Side-chain replacements in a nanobody against a bacterial DUF488 family protein

A methionine on the N-terminal loop of the target, a bacterial DUF488 family protein, stood out at this site for its long, flexible, nonpolar side chain. The rest of the site combined helical surface, a little strand and loops carrying several aspartates.

Target sequence: MMGRMVALARVYDEVTDAGALRVLVDRLWPRGVRRDDPRVGQWLPEVAPSNELRRWYGHRAEEYDEFARRYAQELADGDARIAFHRLAALAHAEPVTLVTATREVDLSHLTVLAGLLDARDDA

Starting nanobody (VHH) sequence: EVQLVESGGGLVQPGRSLTLSCAASGSSIRFLKLGWYRQAPGKQRELVAIIYGRGRDYADSVKGRFTISRDNAKNSIYLQMNSLRPEDTALYYCARISYTKKGRDYWGQGTQVTVSS

Predicted complex (target, then binder):
Amino acid sequence: MMGRMVALARVYDEVTDAGALRVLVDRLWPRGVRRDDPRVGQWLPEVAPSNELRRWYGHRAEEYDEFARRYAQELADGDARIAFHRLAALAHAEPVTLVTATREVDLSHLTVLAGLLDARDDA
Amino acid sequence: EVQLVESGGGLVQPGRSLTLSCAASGSSIRFLKLGWYRQAPGKQRELVAIIYGRGRDYADSVKGRFTISRDNAKNSIYLQMNSLRPEDTALYYCARISYTKKGRDYWGQGTQVTVSS
């Protein structure tokens, strides 16, 4: 085993990842969730997809591959890059669960983040 | 939706090697959680290996003998099986596993591996 995999969760689901640092990676705060809700943990909105990319994508399965490509490009530059490096440092230091309000986690930006975080440093 | 097609199964003698392939279509596998599972007659399906990103995880029974890998250019994953034993006999499935317990999993039809004299 080469490294620790991050876990992915929906904010509204039962917490099953005791001891992990939870990081909310949506740009908008989840509806119906208090600011002190333990399901959220830290909030890092700057790592989320741009509003333009989010609106274009709409979580349509047929557009996932193009979404993933464009999102990975956003994470390579600018403020998103800085936020991604902060997230990577957290995930290197301790177990992390990425959290979203998105209904379809498997079509969400979490999957791209998880893949990029798992690509860290052992090459 | 992703479609998965396994190949490479067969009859082999104990101690020999075999490579299974799983070709994916309909979606890029680059960011997917993929794995190999197996089911012997009368037993429950069990995890063999998982790959996601650079992470790999293996069942204890196959560690050191089996290696999972991914080729993004061919949109495929592989299972290299060395030092095969009769207890490795099973129907092997390629799977795309949801990152959450409530998500949808996608399965191939399976490829048979039989290890026998």
């Amino acid at each position: 085993m080469m490294g620790r995999m991050v876990a992915l969760a929906r904010v509204y689901d039962e917490v099953t990842d005791a001891g992990a640092l939870r990081v909310l990676v949506d740009r908008l705060w989840p509806r119906g969730v208090r600011r002190d809700d333990p399901r959220v943990g830290q909030w890092l909105p700057e790592v989320a997809p741009s509003n333009e990319l989010r609106r274009w994508y709409g979580h349509r399965a047929e557009e996932y591959d193009e979404f993933a490509r464009r999102y990975a490009q956003e994470l390579a530059d600018g403020d998103a890059r800085i936020a991604f490096h902060r997230l990577a440092a957290l995930a290197h230091a301790e177990p992390v669960t990425l959290v979203t309000a998105t209904r379809e986690v498997d079509l969400s930006h979490l999957t791209v983040l998880a893949g990029l975080l798992d690509a860290r440093d052992d090459a | 939706e992703v479609q998965l097609v396994e190949s490479g199964g067969g009859l082999v003698q104990p101690g020999r090697s075999l490579t299974l392939s799983c070709a994916a279509s309909g979606s890029s596998i680059r960011f997917l959680k993929l794995g190999w599972y197996r089911q012997a007659p009368g037993k429950q399906r069990e995890l063999v290996a998982i790959i996601y990103g650079r992470g790999r995880d293996y069942a204890d029974s196959v560690k050191g003998r089996f290696t999972i890998s991914r080729d993004n250019a061919k949109n495929s994953i592989y299972l290299q099986m060395n030092s095969l034993r009769p207890e490795d006999t099973a129907l092997y499935y390629c799977a795309r596993i949801s990152y959450t317990k409530k998500g949808r999993d996608y399965w191939g039809q399976g490829t048979q591996v039989t290890v026998s004299s």

The structures and effects on binding were all computed, so they are plausible estimates and not measurements. Residues are numbered sequentially along each chain, not by an antibody scheme. Each candidate carried one or more replacements in the binder and was compared with the reference, the best design up to that point. The first reference was the starting nanobody, which could not be placed on the target with confidence.

1. For the F31->M/R104->K variant, the predicted affinity declined. CDR1 exchanged an aromatic ring for a flexible thioether, while CDR3 kept its positive charge on a lysine. Neither this candidate nor the reference had a reliable pose, so I could not trace the loss to a contact, and the pairing left open which replacement was responsible.

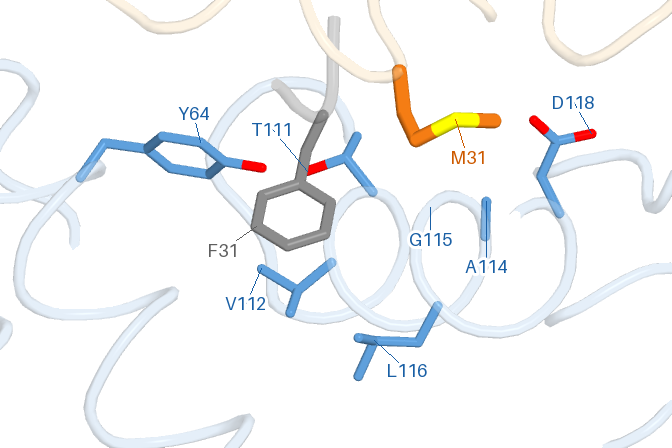
F31->M, with the old side chain in gray, the new one in orange and target residues including Y64, V112 and L116 in blue. Here and below, any dashes link polar atoms that lie close in one sampled model; the description keeps to bonds found in a majority of the models.

2. D57->W, applied to CDR2, yielded a binder predicted to be equivalent to the reference. Trading a small acid for a bulky indole was a large chemical change, yet the binding mode remained unsettled and gave no reason for the tolerance. The binder kept D57.

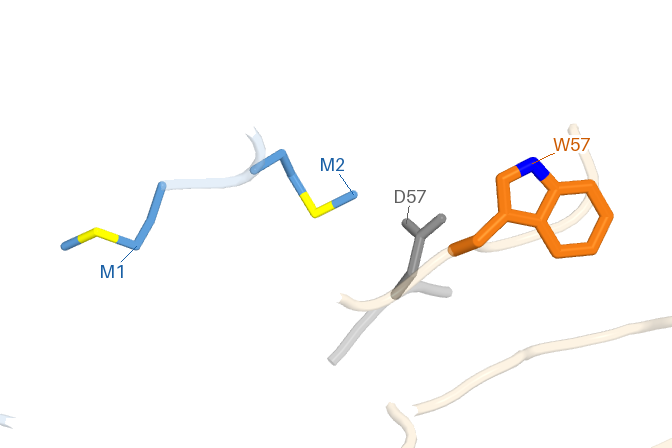
D57->W beside target M1 and M2.

3. The modelled complex with Y52->H/Y99->Q was likely looser than with the reference. The binder gave up a tyrosine in CDR2 and another in CDR3, each for a smaller polar residue. Without a trustworthy pose, I could not tell whether one change or both did the harm.

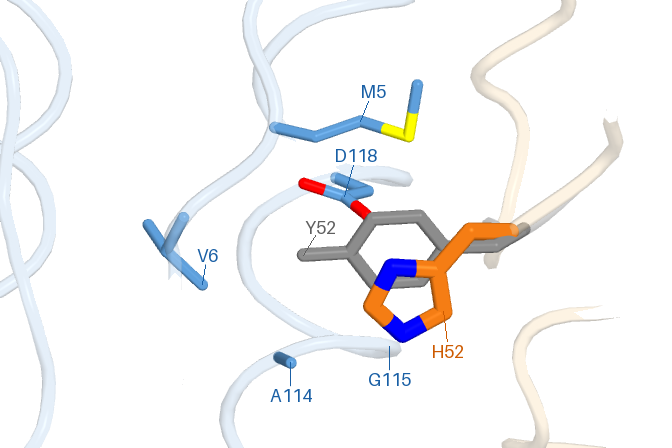
Y52->H with target M5, V6, A114, G115 and D118.

4. The prediction for F31->D placed it below the reference. This CDR1 replacement came alone, so a short carboxylate evidently suited the position less than a phenyl ring did. A need for nonpolar bulk was a reasonable inference, although there were no dependable contacts to support it.

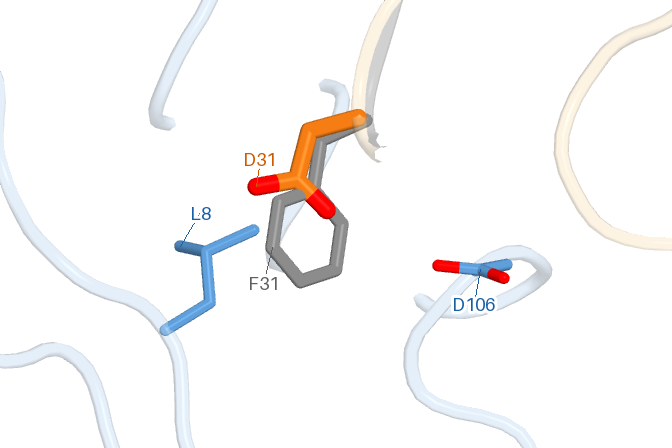
F31->D near target L8 and D106, with the old binder laid onto the new pose.

5. Y52->R/R96->G was expected to weaken binding. It added a positive charge to CDR2 and removed one at the base of CDR3, where glycine could also have made the loop more mobile. The docking stayed uncertain, and the two effects could not be separated.

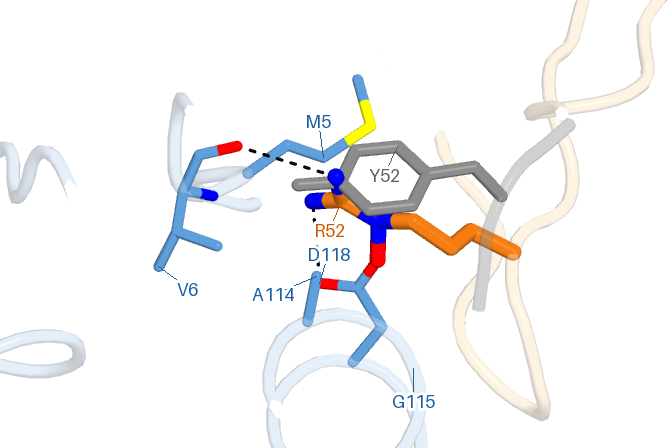
Y52->R with target M5, V6, A114, G115 and D118.

6. The computed affinity of the G103->Y variant came out behind that of the reference. Glycine allows backbone angles that tyrosine adopts poorly, so the large ring may have strained CDR3. That was only a guess from general chemistry, since neither design had a well-defined interface.

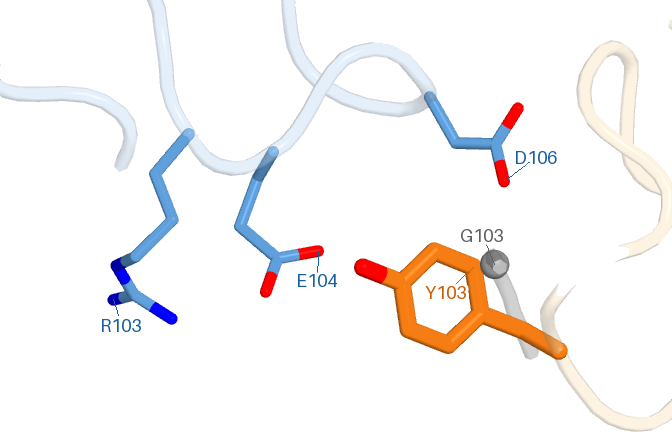
Binder G103->Y beside target R103, E104 and D106.

7. With R54->Y, the predicted affinity fell. CDR2 lost a long cationic side chain and gained a neutral aromatic one. Given the aspartates at the site, the charge may have been useful, but the placement was too doubtful to identify a partner.

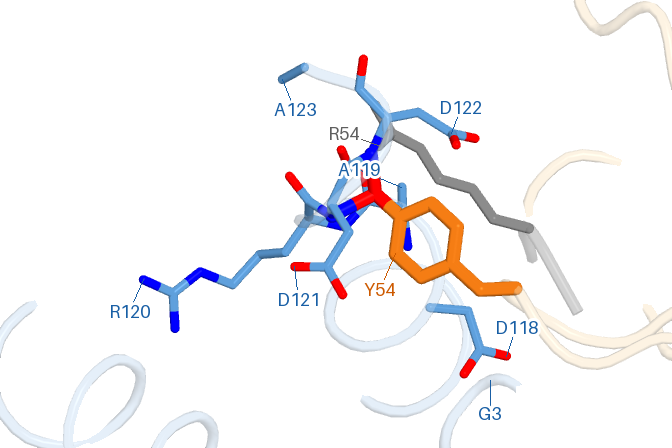
R54->Y with target G3 and the stretch from D118 to A123.

8. R54->H yielded what was modelled as a looser binder. Histidine is shorter than arginine and mostly uncharged at neutral pH, so this too was consistent with a preference for a positive charge. Again no reliable contacts were available, and the starting nanobody remained the reference.

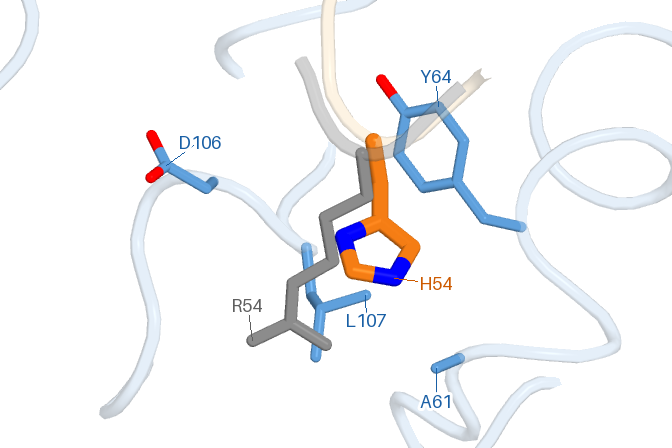
R54->H near target A61, Y64, D106 and L107, with the old binder laid onto the new pose.

9. The complex bearing F31->V/I50->F was predicted to be looser than the reference complex. Both positions stayed hydrophobic, but the CDR1 side chain shrank while the CDR2 one grew. Size or shape presumably mattered at one of them at least, though the unresolved binding mode could not say which.

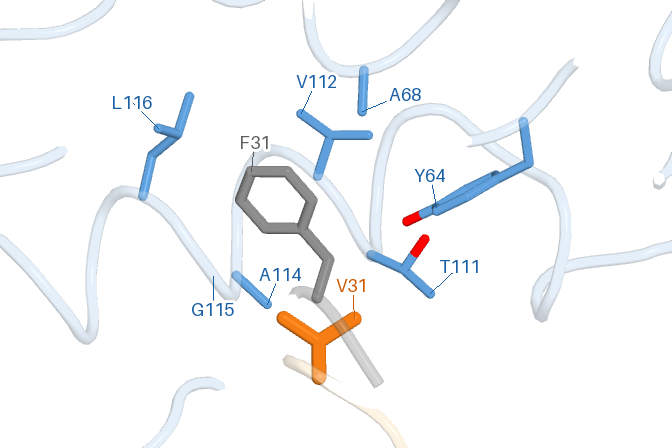
F31->V among target residues including Y64, A68, V112 and L116.

10. The calculation placed L32->H above the reference. Whereas the leucine design had no convincing position on the target, this candidate had one, with the new CDR1 histidine resting against target Y64 on a helix. A flat, partly polar imidazole may have matched the tyrosine ring better than a branched aliphatic chain. The candidate became the reference, and H32 was carried forward.

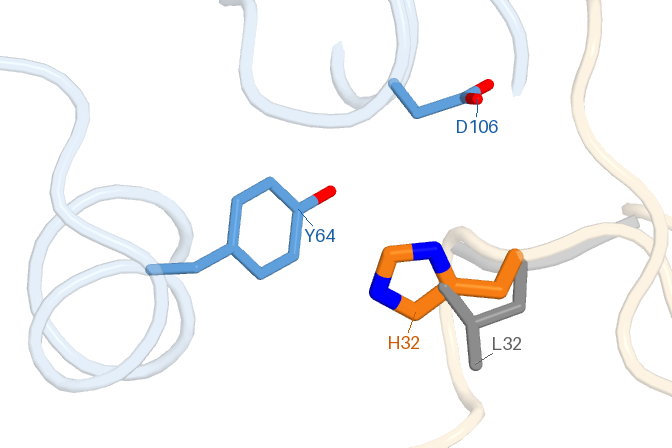
L32->H with target Y64 and D106.

11. R54->M was expected to weaken binding. In the reference, this CDR2 arginine lay against target D118, D121 and D122 and formed salt bridges with the latter two. Methionine touched target D118 and A119 but could make no ion pair. The likeliest reading was that the acidic C-terminal tail preferred a cation, which also fitted the losses with tyrosine and histidine.

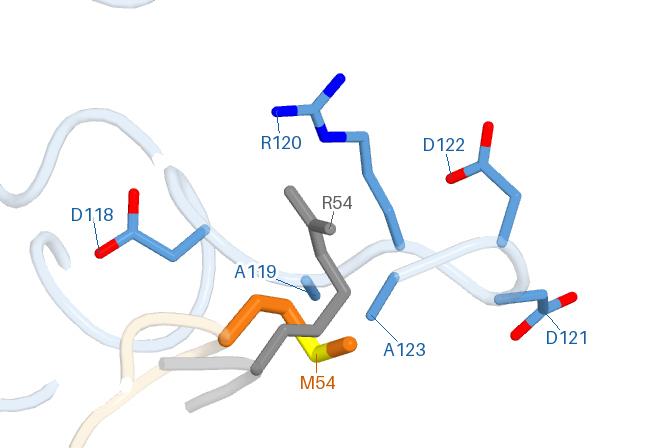
R54->M beside the target stretch from D118 to A123.

12. The predicted affinity of the F31->R variant came out far behind the reference. The CDR1 phenylalanine had nestled against target A68, V112, G115 and L116, a nonpolar patch on the helices. With arginine there, the binder no longer had a credible pose. Burying a charge on that patch was probably too costly, as it may have been for aspartate. The losses with methionine and valine were compatible with a need for the ring itself, but each had come with a second replacement.

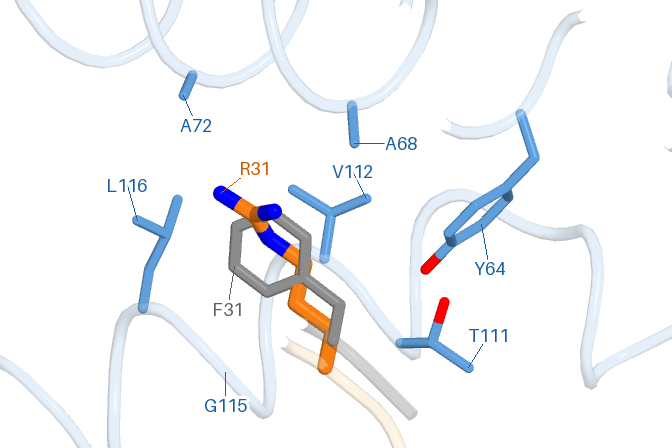
F31->R among target residues including A68, V112, G115 and L116.

13. For the Y99->G variant, the computed affinity held steady. The CDR3 tyrosine had leaned on target L8 and T111 and made a backbone hydrogen bond to target D106. Glycine lost the packing but kept the bond, suggesting that the main chain did much of the useful work here. With no clear gain, the reference retained Y99.

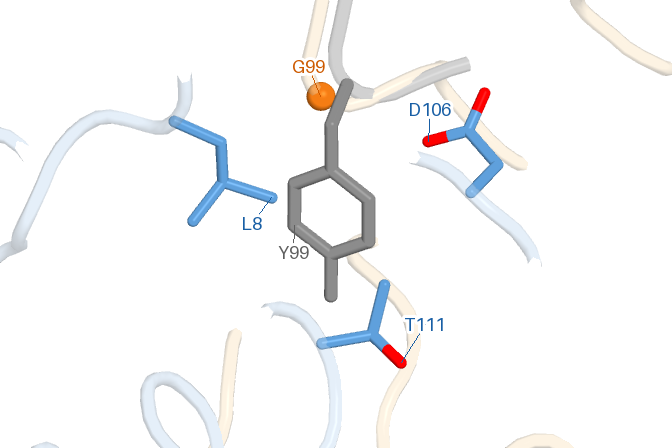
Y99->G with target L8, D106 and T111.

14. R54->K/G55->S, applied to CDR2, yielded a binder predicted to be tighter. Lysine gave up the arginine's salt bridges to target D121 and D122, and instead made a backbone hydrogen bond to target D118 and contacted A119. Where the glycine had only grazed target M5, serine formed a hydrogen bond with D118. The loop thus stayed positive while its polar contacts shifted to D118, which may have outweighed the lost ion pairs. Neither replacement could be credited alone, and both went into the new reference.

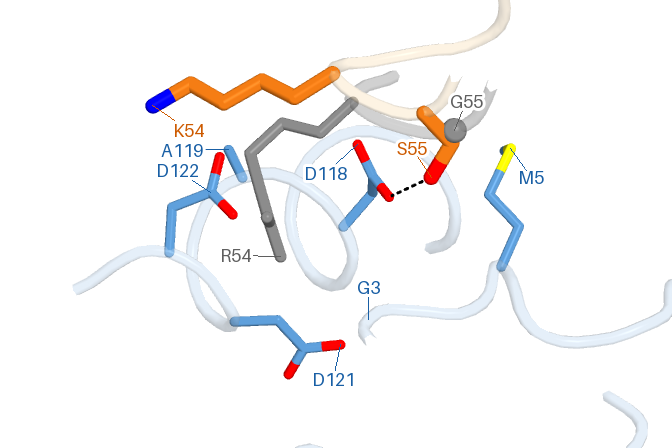
R54->K/G55->S with target residues including M5, D118, A119, D121 and D122.

15. The modelled complex with S28->N was likely looser than with the reference. The CDR1 serine had made a backbone hydrogen bond to target D65, on a helix. Asparagine preserved it and added another hydrogen bond to the same aspartate, so the contacts did not explain the decline. The binder kept S28.

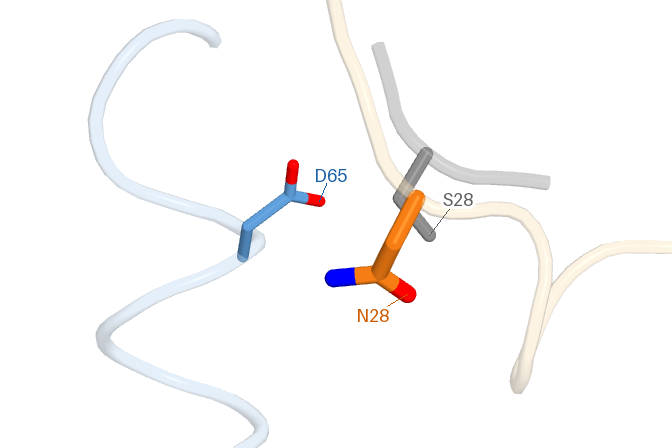
S28->N beside target D65.

16. The prediction for Y52->Q placed it far above the reference. The CDR2 tyrosine had simply lain against target M5, the methionine of the N-terminal loop. Glutamine kept that contact and added a hydrogen bond to the backbone of target V6. Elsewhere, binder I50 came to touch target M5 and binder Y99 reached target A114, while binder K54 lost its backbone bond to target D118. I inferred that the slimmer amide both satisfied the target's main chain and let the neighbouring residues settle closer. Histidine and arginine had appeared at this position only alongside other replacements and in the starting design, so they offered no clean comparison. Q52 was kept.

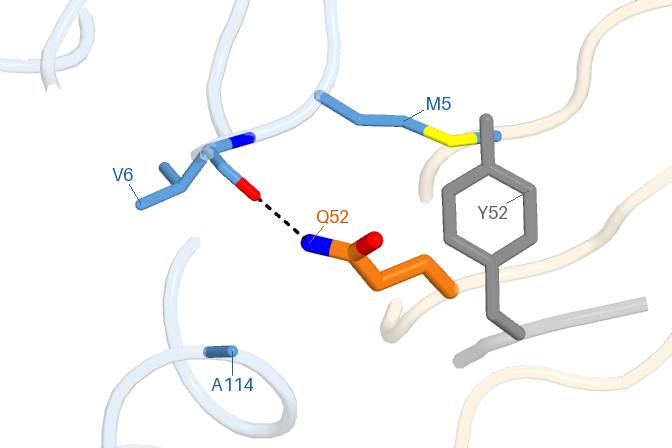
Y52->Q with target M5, V6 and A114.

The best design overall was candidate 16, carrying L32->H/Y52->Q/R54->K/G55->S. It was predicted to bind far better than the starting nanobody, and its interface was modelled with confidence.

Final sequence: EVQLVESGGGLVQPGRSLTLSCAASGSSIRFHKLGWYRQAPGKQRELVAIIQGKSRDYADSVKGRFTISRDNAKNSIYLQMNSLRPEDTALYYCARISYTKKGRDYWGQGTQVTVSS

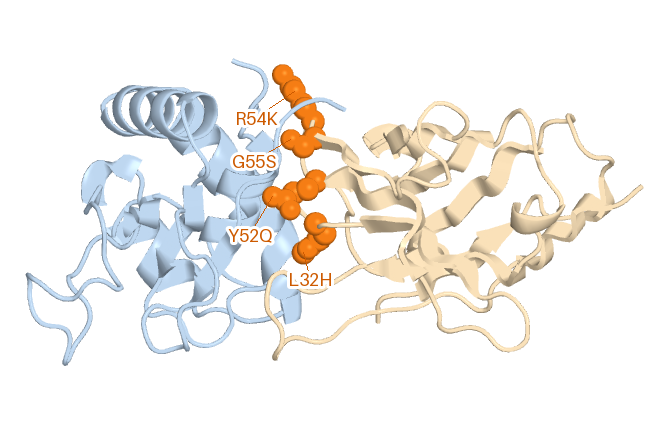
The whole final complex, with the target in pale blue, the binder in pale orange and the side chains that differ from the start as orange spheres.

On the target's helices, the predictions favored two rings from CDR1: a nonpolar F31 on the patch formed by target A68, V112, G115 and L116, and H32 against target Y64. Beside them, binder S27 and the backbone of S28 made hydrogen bonds to target D65.

In CDR2, they favored gathering I50, Q52 and S55 around target M5, with the glutamine amide reaching the backbone of target V6. Binder position 54 did best with a long, positive side chain near the acidic tail. In the final model this was lysine, introduced together with S55 and resting against target D118 without a salt bridge.

CDR3 held target D106 through hydrogen bonds from S98 and the backbone of Y99, while binder T100 touched target V105 and binder K102 formed a salt bridge with target D13. The ring of Y99 appeared dispensable when it was tested, and the roles of binder S27, S98, T100 and K102 rested on modelled contacts alone.

The predictions argued most strongly against a charge at binder position 31. They also disfavored neutral side chains at 54, asparagine at 28 and a bulky ring in place of the binder's G103.